The starting design is a nanobody against the co-chaperonin GroES from Clostridiales Family XVII. Incertae Sedis, and it meets the target with all three CDR loops and a little of its framework. Changes in binding are judged from predicted structures, so every contact and outcome here is computed, not measured.

Target sequence: MELRPLSDHVIIKPIVEEKTVAGIVLPDTAHDQLGRGEVVAVGSGRLLENGTRAQLEVHVGEVVLYAADAGMKVRLENQDYLLLRESDIMAVMAPAKVPA

Starting nanobody: QVQLAESGGGLVQPGGSLRLSCSASGGTLDIALMGWYRQAPGKQRELVASIAMLLTSLTNYADSVKGRFTISRDNVEKRVYLEMNNLKPEDTAVYYCNARKFGIDYWGQGTQVTVSS

Here is the predicted structure of the unmutated complex.
């Protein structure tokens, strides 16, 4: 199954983390502002008035921070995804790379 | 842990072809991206080709291999292939399979590709 986002839409797979500090589960308020997810699909870019497309700043495989209540939930093949606009993404986290 | 197994490397003459294969096992459900990197002696590891594994099959290629190399996937088996045609001596390198899952890169042990007369 392929799902291609249009315009400046981006699809991410949310990262669900269990966090324990000294045996205590962190309160929900620690997660209120930002979510984390991995980019799994990107659109072709917003069509500009001059007929060209604005290049998206995010790429498949990048981990991003997004506004926690942004986007639309999409369930596909028993997997949960989030459909966002690029403007809902606040930052890209660089992965730590260790070549073999 | 994701585990990667490469095959298909070898010695080939300029203008020849090879097909690399990589299979992923161990926690493969959330792999977002797979691909191939290569490292020649004295050089840094560089991207050769990548293919998205979730929702789309978007591909990317290094400029130096466009039109000669083709990446493809079998998403059911979590396997990727690299068809290398019209090989040149500058393609000589160790080729590494890569998988990316939630920002973490996993690497195979590498397979040697040598292009020489």
């Amino acid at each position: 199954m392929e799902l291609r986002p249009l315009s400046d839409h981006v699809i991410i797979k949310p990262i669900v983390e269990e966090k324990t500090v000294a045996g205590i589960v962190l309160p929900d308020t620690a997660h209120d502002q930002l979510g984390r997810g991995e980019v799994v699909a990107v659109g072709s870019g917003r069509l500009l008035e001059n007929g060209t497309r604005a290049q998206l700043e995010v790429h498949v495989g990048e981990v991003v921070l997004y506004a926690a209540d942004a986007g639309m939930k999409v369930r596909l093949e028993n997997q949960d995804y989030l459909l966002l606009r690029e403007s809902d993404i606040m930052a890209v986290m660089a992965p730590a790379k260790v070549p073999a | 842990q994701v585990q990667l197994a490469e095959s298909g490397g070898g010695l080939v003459q300029p203008g020849g072809s090879l097909r690399l294969s990589c299979s992923a096992s161990g926690g493969t459900l959330d792999i977002a991206l797979m691909g191939w990197y290569r490292q020649a002696p004295g050089k840094q590891r560089e991207l050769v080709a990548s293919i998205a594994m979730l929702l789309t099959s978007l591909t990317n290629y290094a400029d130096s291999v466009k039109g000669r190399f083709t990446i493809s996937r079998d998403n059911v088996e979590k396997r990727v292939y690299l068809e290398m045609n019209n090989l040149k001596p500058e393609d000589t390198a160790v080729y590494y399979c890569n998988a990316r899952k939630f920002g973490i890169d996993y690497w195979g042990q590498g397979t040697q590709v040598t292009v020489s007369s």

Residues are numbered sequentially along each chain, not by an antibody scheme. In CDR1, D30 forms a salt bridge with target K13, while A32 and L33 rest against target E38 and V60. In CDR2, L54 lies on target V40, and L55 sits among target I11, V40 and Y81, with a backbone-to-backbone hydrogen bond to target L3. Its neighbour T56 meets target A41, and S57 hydrogen-bonds to target E2.

In CDR3, R100 touches target G61, F102 lies against target K13 and I15, and both F102 and G103 make backbone hydrogen bonds to target E38. From the framework, R73 forms a salt bridge with target E2 and R45 touches target P99. Each variant is made from, and compared with, the best design so far, called the working design.

With G103N+D105T, both in CDR3, the nanobody is predicted to bind worse. G103 had its backbone bond to target E38, and D105 only grazed target A96. The variant has no reliable placement, so there are no new contacts to compare. Glycine allows backbone shapes that other residues resist, which may matter here, but either change could be responsible.

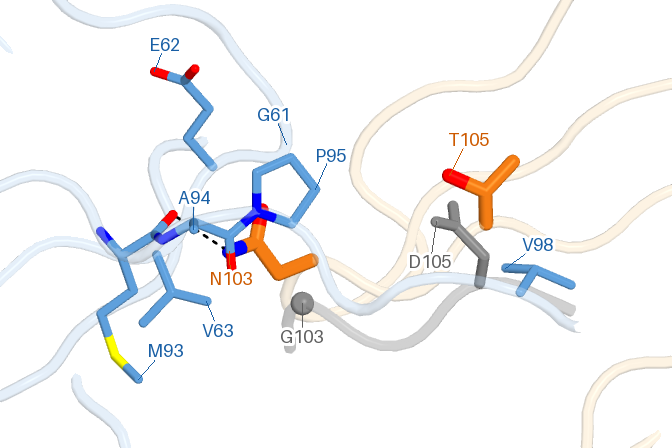
G103N+D105T near target G61, V63 and V98, with old side chains in gray, new ones in orange and target residues in blue. Here and below, any dashes link polar atoms that lie close in one sampled model; the description keeps to bonds found in a majority of the models.

The CDR2 variant L55M+S57H ranks worse. The model no longer settles on a binding arrangement, leaving no evidence that the hydrophobic contacts of L55 or the bond from S57 to target E2 survive. Methionine is more flexible than leucine and histidine bulkier than serine, but their effects cannot be separated.

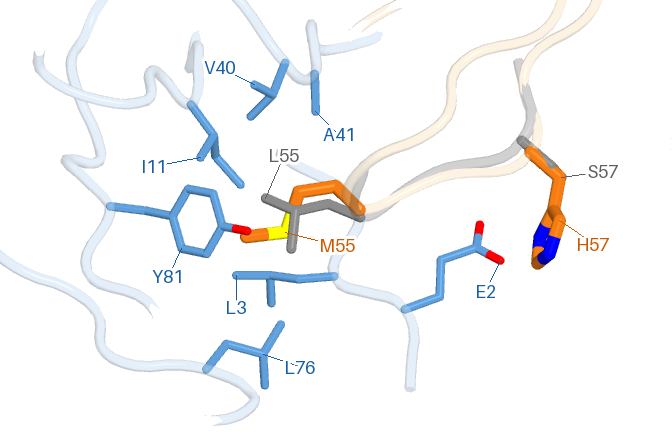
L55M+S57H with target E2, L3, I11, V40 and Y81.

For L58E+F102L, the modelled interface improves. Position 58 in CDR2 stays peripheral, the glutamate brushing target V60 as well as V42. L102 keeps the backbone bond to target E38 but gives up the ring's contacts with target K13 and I15. Elsewhere, L55 gains side-chain contact with target L3, and R100 hydrogen-bonds to the backbone of target G61. The loops may be settling more comfortably, though neither change can take the credit alone. Both enter the working design.

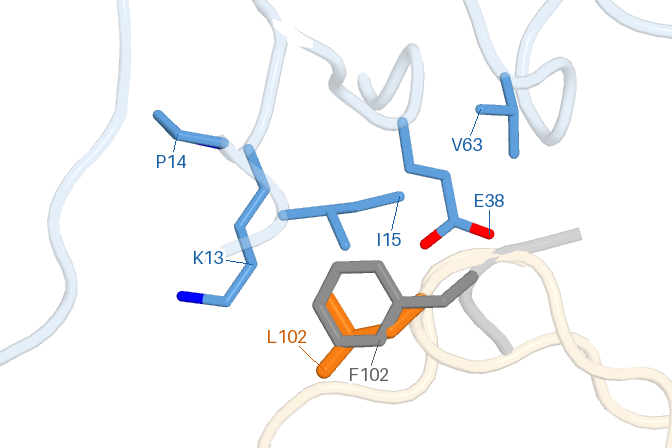
F102L with target K13, I15 and E38.

T56R is expected to make a weaker binder. In the working design, this CDR2 threonine leans on target R4. Arginine reaches target E2 and A41 too, but neighbouring L55 loses its backbone bond to target L3 and its side-chain contacts with target L3 and A41. A long, positive side chain beside the target's own arginine probably pushes the loop out of position. Extra contacts at one residue can cost better ones next door.

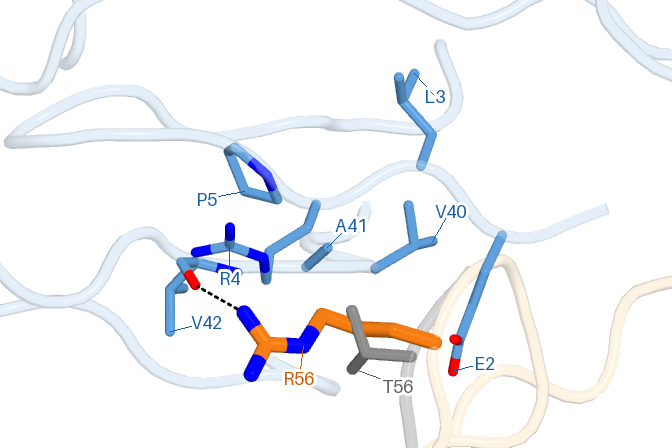
T56R with target E2, L3, R4 and A41.

Predicted binding is weaker with S57Y+L102F. Tyrosine, like the serine before it, makes only glancing contact with target E2. The restored phenylalanine lies against target I15 and E38 and keeps its backbone bond, but the bonds from R100 to target G61 and from G103 to target E38 disappear, as does the contact of L55 with target A41. The ring may unsettle CDR3, although S57Y could contribute.

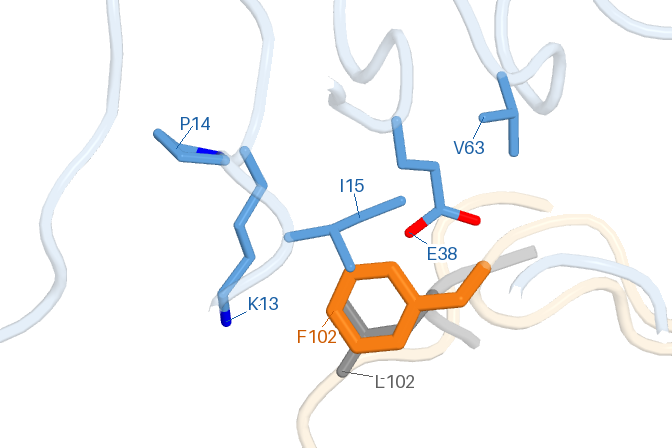
L102F with target K13, I15 and E38.

L29Y+T56S ranks about the same as the working design. In CDR1, Y29 retains the backbone bond to target Q79 and adds side-chain contact with it. S56 gives up target R4 and merely skims target E2, V40 and A41. L33 also loses target V60, and L55 loses target A41. Gains and losses may cancel, and neither change is kept.

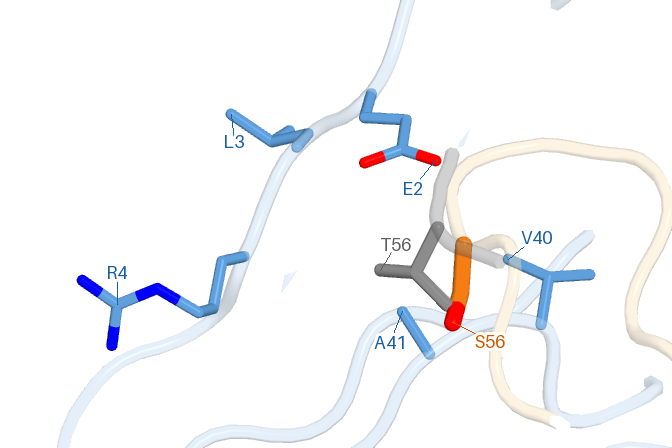
T56S with target E2, R4, V40 and A41.

With L54F+G103E, the modelled interface deteriorates sharply. L54 lay on target V40 and G103 bonded to target E38, but the variant cannot be placed with confidence. Both changes add bulk at close contacts, and glutamate would bring a negative charge near target E38. Either could plausibly upset the fit.

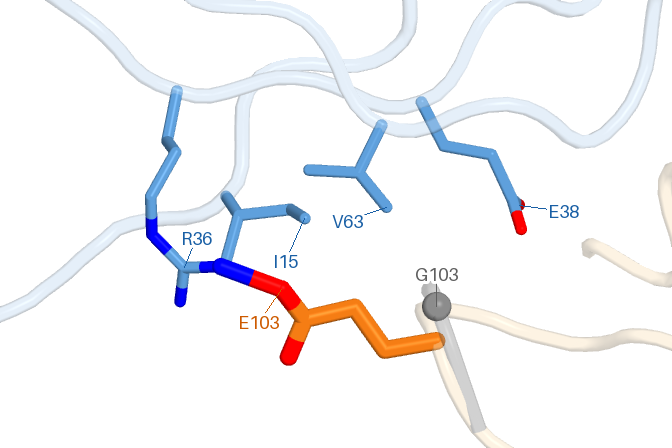
G103E with target I15, R36, E38 and V63.

L55I+L102H is predicted to bind worse. Isoleucine preserves the backbone bond and most of leucine's hydrophobic contacts, but its side chain no longer meets target L3. H102 keeps the backbone bond to target E38 and adds contact with target I15, while R100 loses its bond to target G61. The same loss accompanied the return of phenylalanine, which hints that a ring at 102 shifts the loop. The different branching of isoleucine may also play a part.

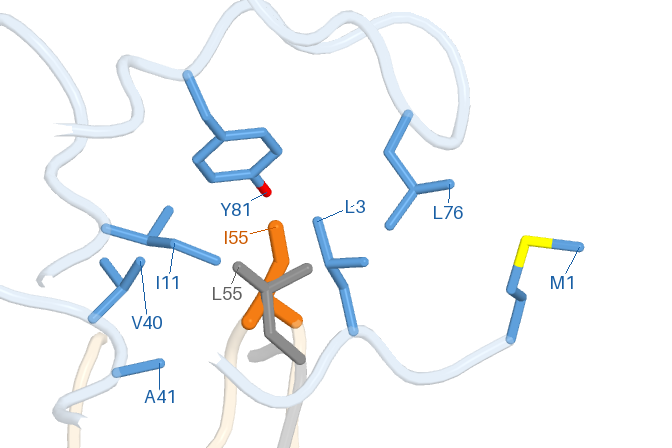
L55I with target L3, I11, V40, A41 and Y81.

A32Y+D105E ranks far worse. A32 sat against target E38, whereas D105 had no consistent partner, and no dependable pose emerges for the variant. Fitting tyrosine into an alanine's space seems the likelier difficulty, though that is an inference from a paired change.

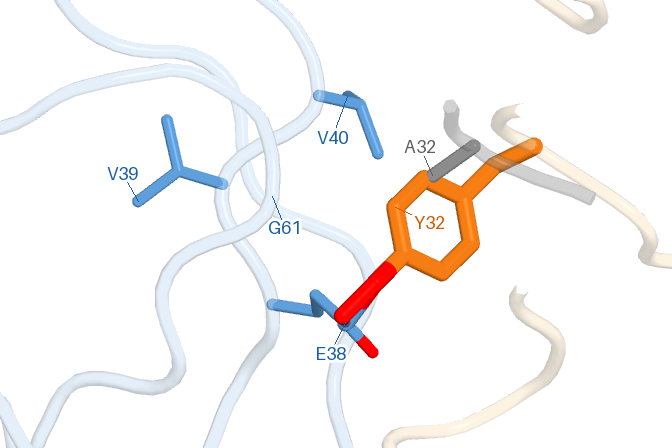
A32Y with target E38, V39, V40 and G61.

G103A, on its own, weakens predicted binding. Alanine retains the backbone bond to target E38, so the contacts do not explain the decline. Even a methyl group may crowd this spot or strain the loop, an idea consistent with the asparagine and glutamate variants.

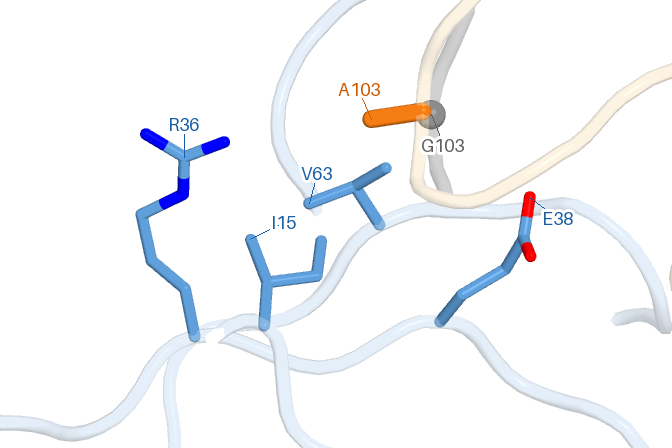
G103A with target I15, R36, E38 and V63.

D105M is expected to give a stronger binder. Where aspartate had no lasting contact, methionine reaches target A96, in the loop at the target's C-terminal end. A flexible, nonpolar side chain plausibly suits that small hydrophobic surface better than a short, charged one. The earlier threonine and glutamate came with other changes and say little by themselves. M105 joins the working design.

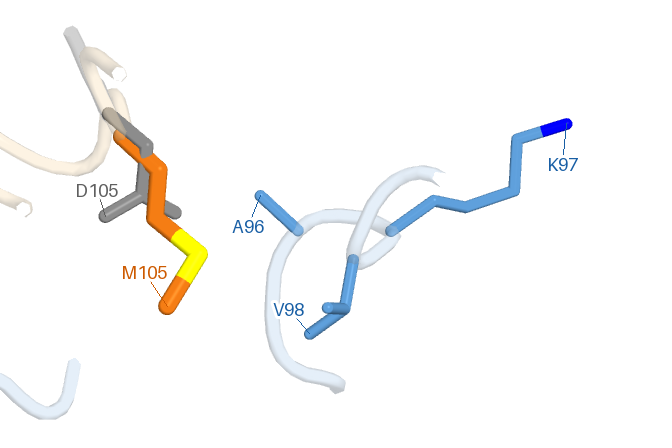
D105M with target A96, K97 and V98.

L54Y makes predicted binding much weaker. Leucine rested on target V40, and with tyrosine the model finds no convincing way to dock the nanobody. This single change, together with the earlier phenylalanine variant, suggests that the site accommodates a branched aliphatic side chain much more readily than a rigid ring.

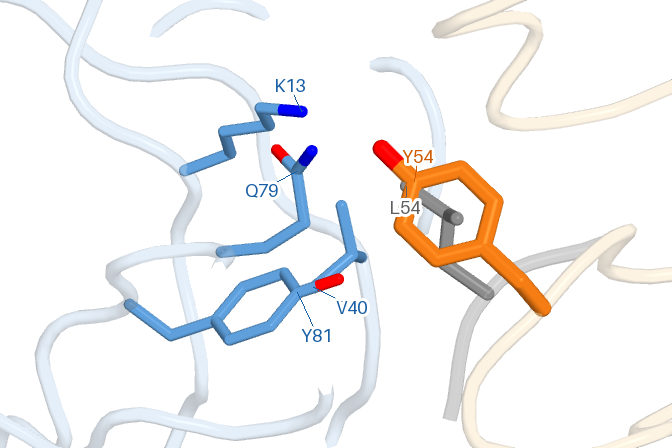
L54Y with target K13, V40, Q79 and Y81.

The modelled interface deteriorates markedly with D30E+A52I. D30 touched target K13, and A52 in CDR2 lay just within reach of target V60. The variant's placement is too uncertain to read. Glutamate keeps the charge but moves it outward, while isoleucine needs considerably more room than alanine, and the result does not distinguish between them.

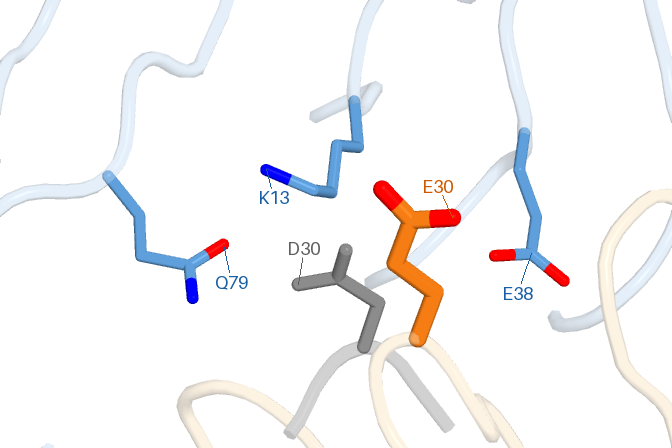
D30E with target K13, E38 and Q79.

L29F+A52P ranks worse. F29 stays at the fringe of target Q79, as leucine was in this working design. P52 makes firmer contact with target V60, and T56 gains target A41, but L33 loses target G61 and M105 loses target A96. Proline restricts the backbone and may tilt the nanobody, trading nearby gains for distant losses, though F29 cannot be ruled out.

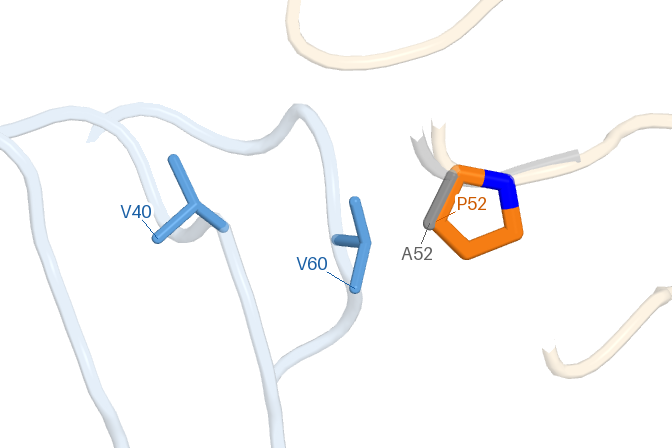
A52P with target V40 and V60.

The L33V+S57Y variant is predicted to bind worse. The shorter valine keeps target V60 but no longer reaches target G61. Y57 now lies against target E2, which serine only brushed, yet M105 again leaves target A96. Both variants carrying Y57 have ranked lower, but each had a second change, so the tyrosine's own effect remains open.

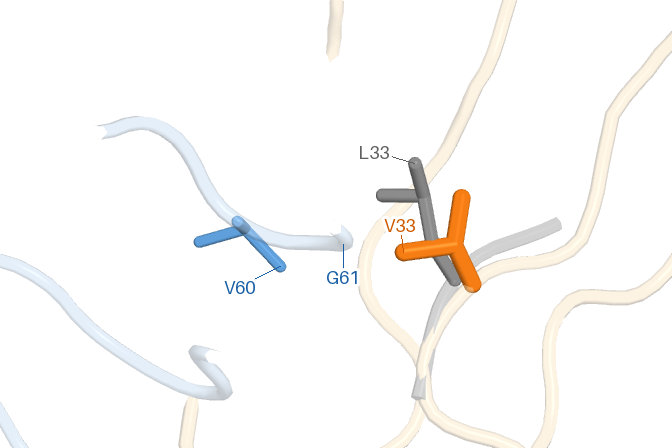
L33V with target V60 and G61.

L33V+L55Y is expected to be a much weaker binder. V33 again holds target V60 and loses G61. Y55 keeps the backbone bond to target L3, contacts target M1, L3, V40, L76 and Y81, and hydrogen-bonds to that last residue. However, it loses target I11, while D30 loses target K13 and M105 loses target A96. The drop exceeds that of the other V33 variant, which casts suspicion on Y55. Its hydroxyl may draw the ring into a position that suits the rest of the interface poorly.

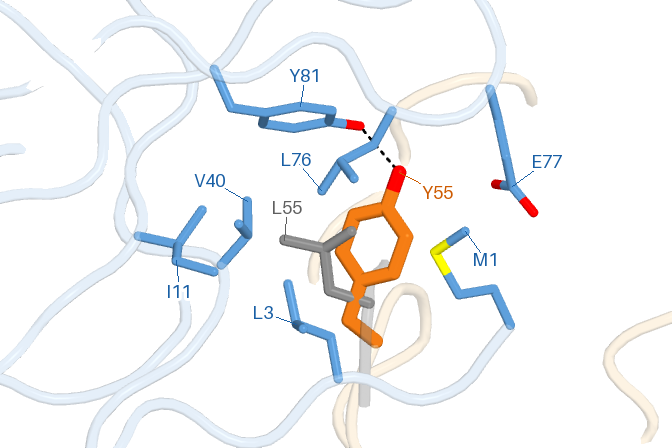
L55Y with target M1, L3, I11, V40, L76 and Y81.

For L54Y+L102R, predicted binding is far weaker. Y54 does meet target V40 this time, as leucine did. R102 keeps the backbone bond to target E38 but loses the contact that L102 makes with target K13 in the working design, perhaps because like charges repel. Both L33 and R100 lose their links to target G61. Since L54Y alone caused a large drop, this says little about the arginine.

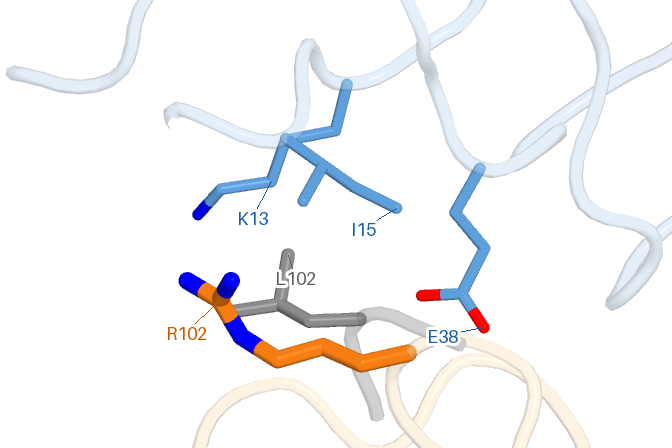
L102R with target K13, I15 and E38.

With L55F+K101R, the modelled interface improves. F55 preserves the backbone bond to target L3 and the contacts with target I11, V40 and Y81, while its ring also reaches target L3, V74 and L76. R101 in CDR3 only grazes target E38, as lysine did. A32 gains target V40 and L54 gains target Y81, although L33 loses target G61. Phenylalanine appears to fill the hydrophobic pocket more fully, and unlike tyrosine it has no hydroxyl to satisfy and stays on target I11. The contacts point to F55, but it is not tested apart from R101. Both are carried forward.

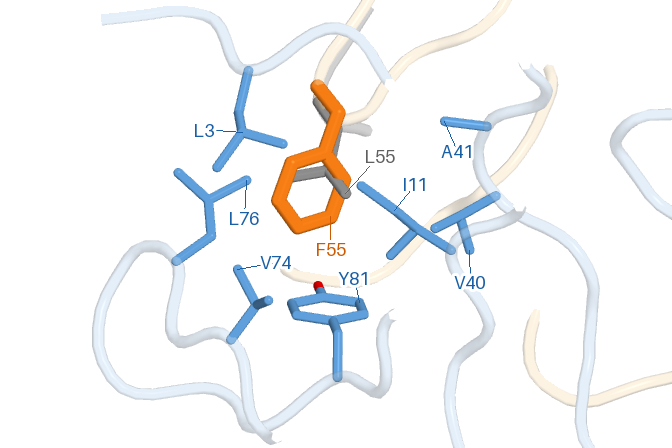
L55F with target L3, I11, V40, V74, L76 and Y81.

The best design overall therefore carries L55F+L58E+K101R+F102L+D105M. It ranks far better than the starting nanobody, and its predicted interface is moderately confident.

Final nanobody: QVQLAESGGGLVQPGGSLRLSCSASGGTLDIALMGWYRQAPGKQRELVASIAMLFTSETNYADSVKGRFTISRDNVEKRVYLEMNNLKPEDTAVYYCNARRLGIMYWGQGTQVTVSS

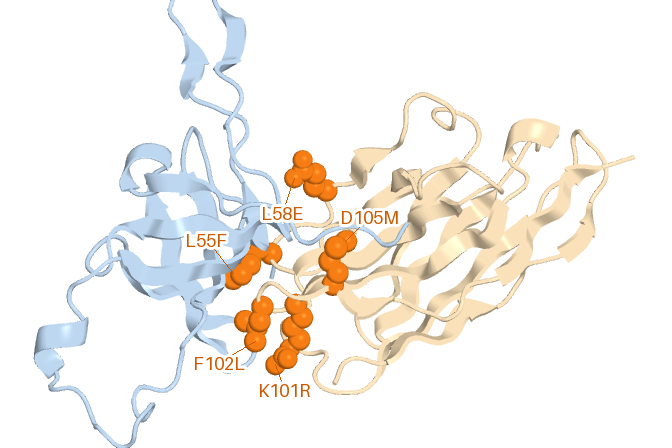
The whole final complex, with the target in pale blue, the nanobody in pale orange and side chains that differ from the start as orange spheres.

The predictions favor a binder that fills the hydrophobic pocket formed by target L3, I11, V40, V74, L76 and Y81. The preferred arrangement has phenylalanine at binder position 55, its backbone bonded to target L3, flanked by leucine at 54 and a small residue such as threonine at 56. At target E38, they favor backbone hydrogen bonds from binder 102 and 103, with leucine at the first and glycine at the second.

Around these sites, the favored design keeps alanines at 32 and 52, L33 on target V60, R100 on target G61 and the salt bridge from R73 to target E2. Nonpolar M105 meets target A96, while framework Y37, R45 and W107 cover the patch formed by target V98 and P99. Binder positions 58 and 101 make little contact, and their contributions are unresolved.

The clearest things to avoid are tyrosine at 54, arginine at 56 and replacing the glycine at 103. Paired changes also argue, less firmly, against bulk at 32 or 52, a shorter side chain at 33, tyrosine at 55 and rings at 102. Throughout, the predictions tend to favor added contact only when the backbone bonds around it stay in place.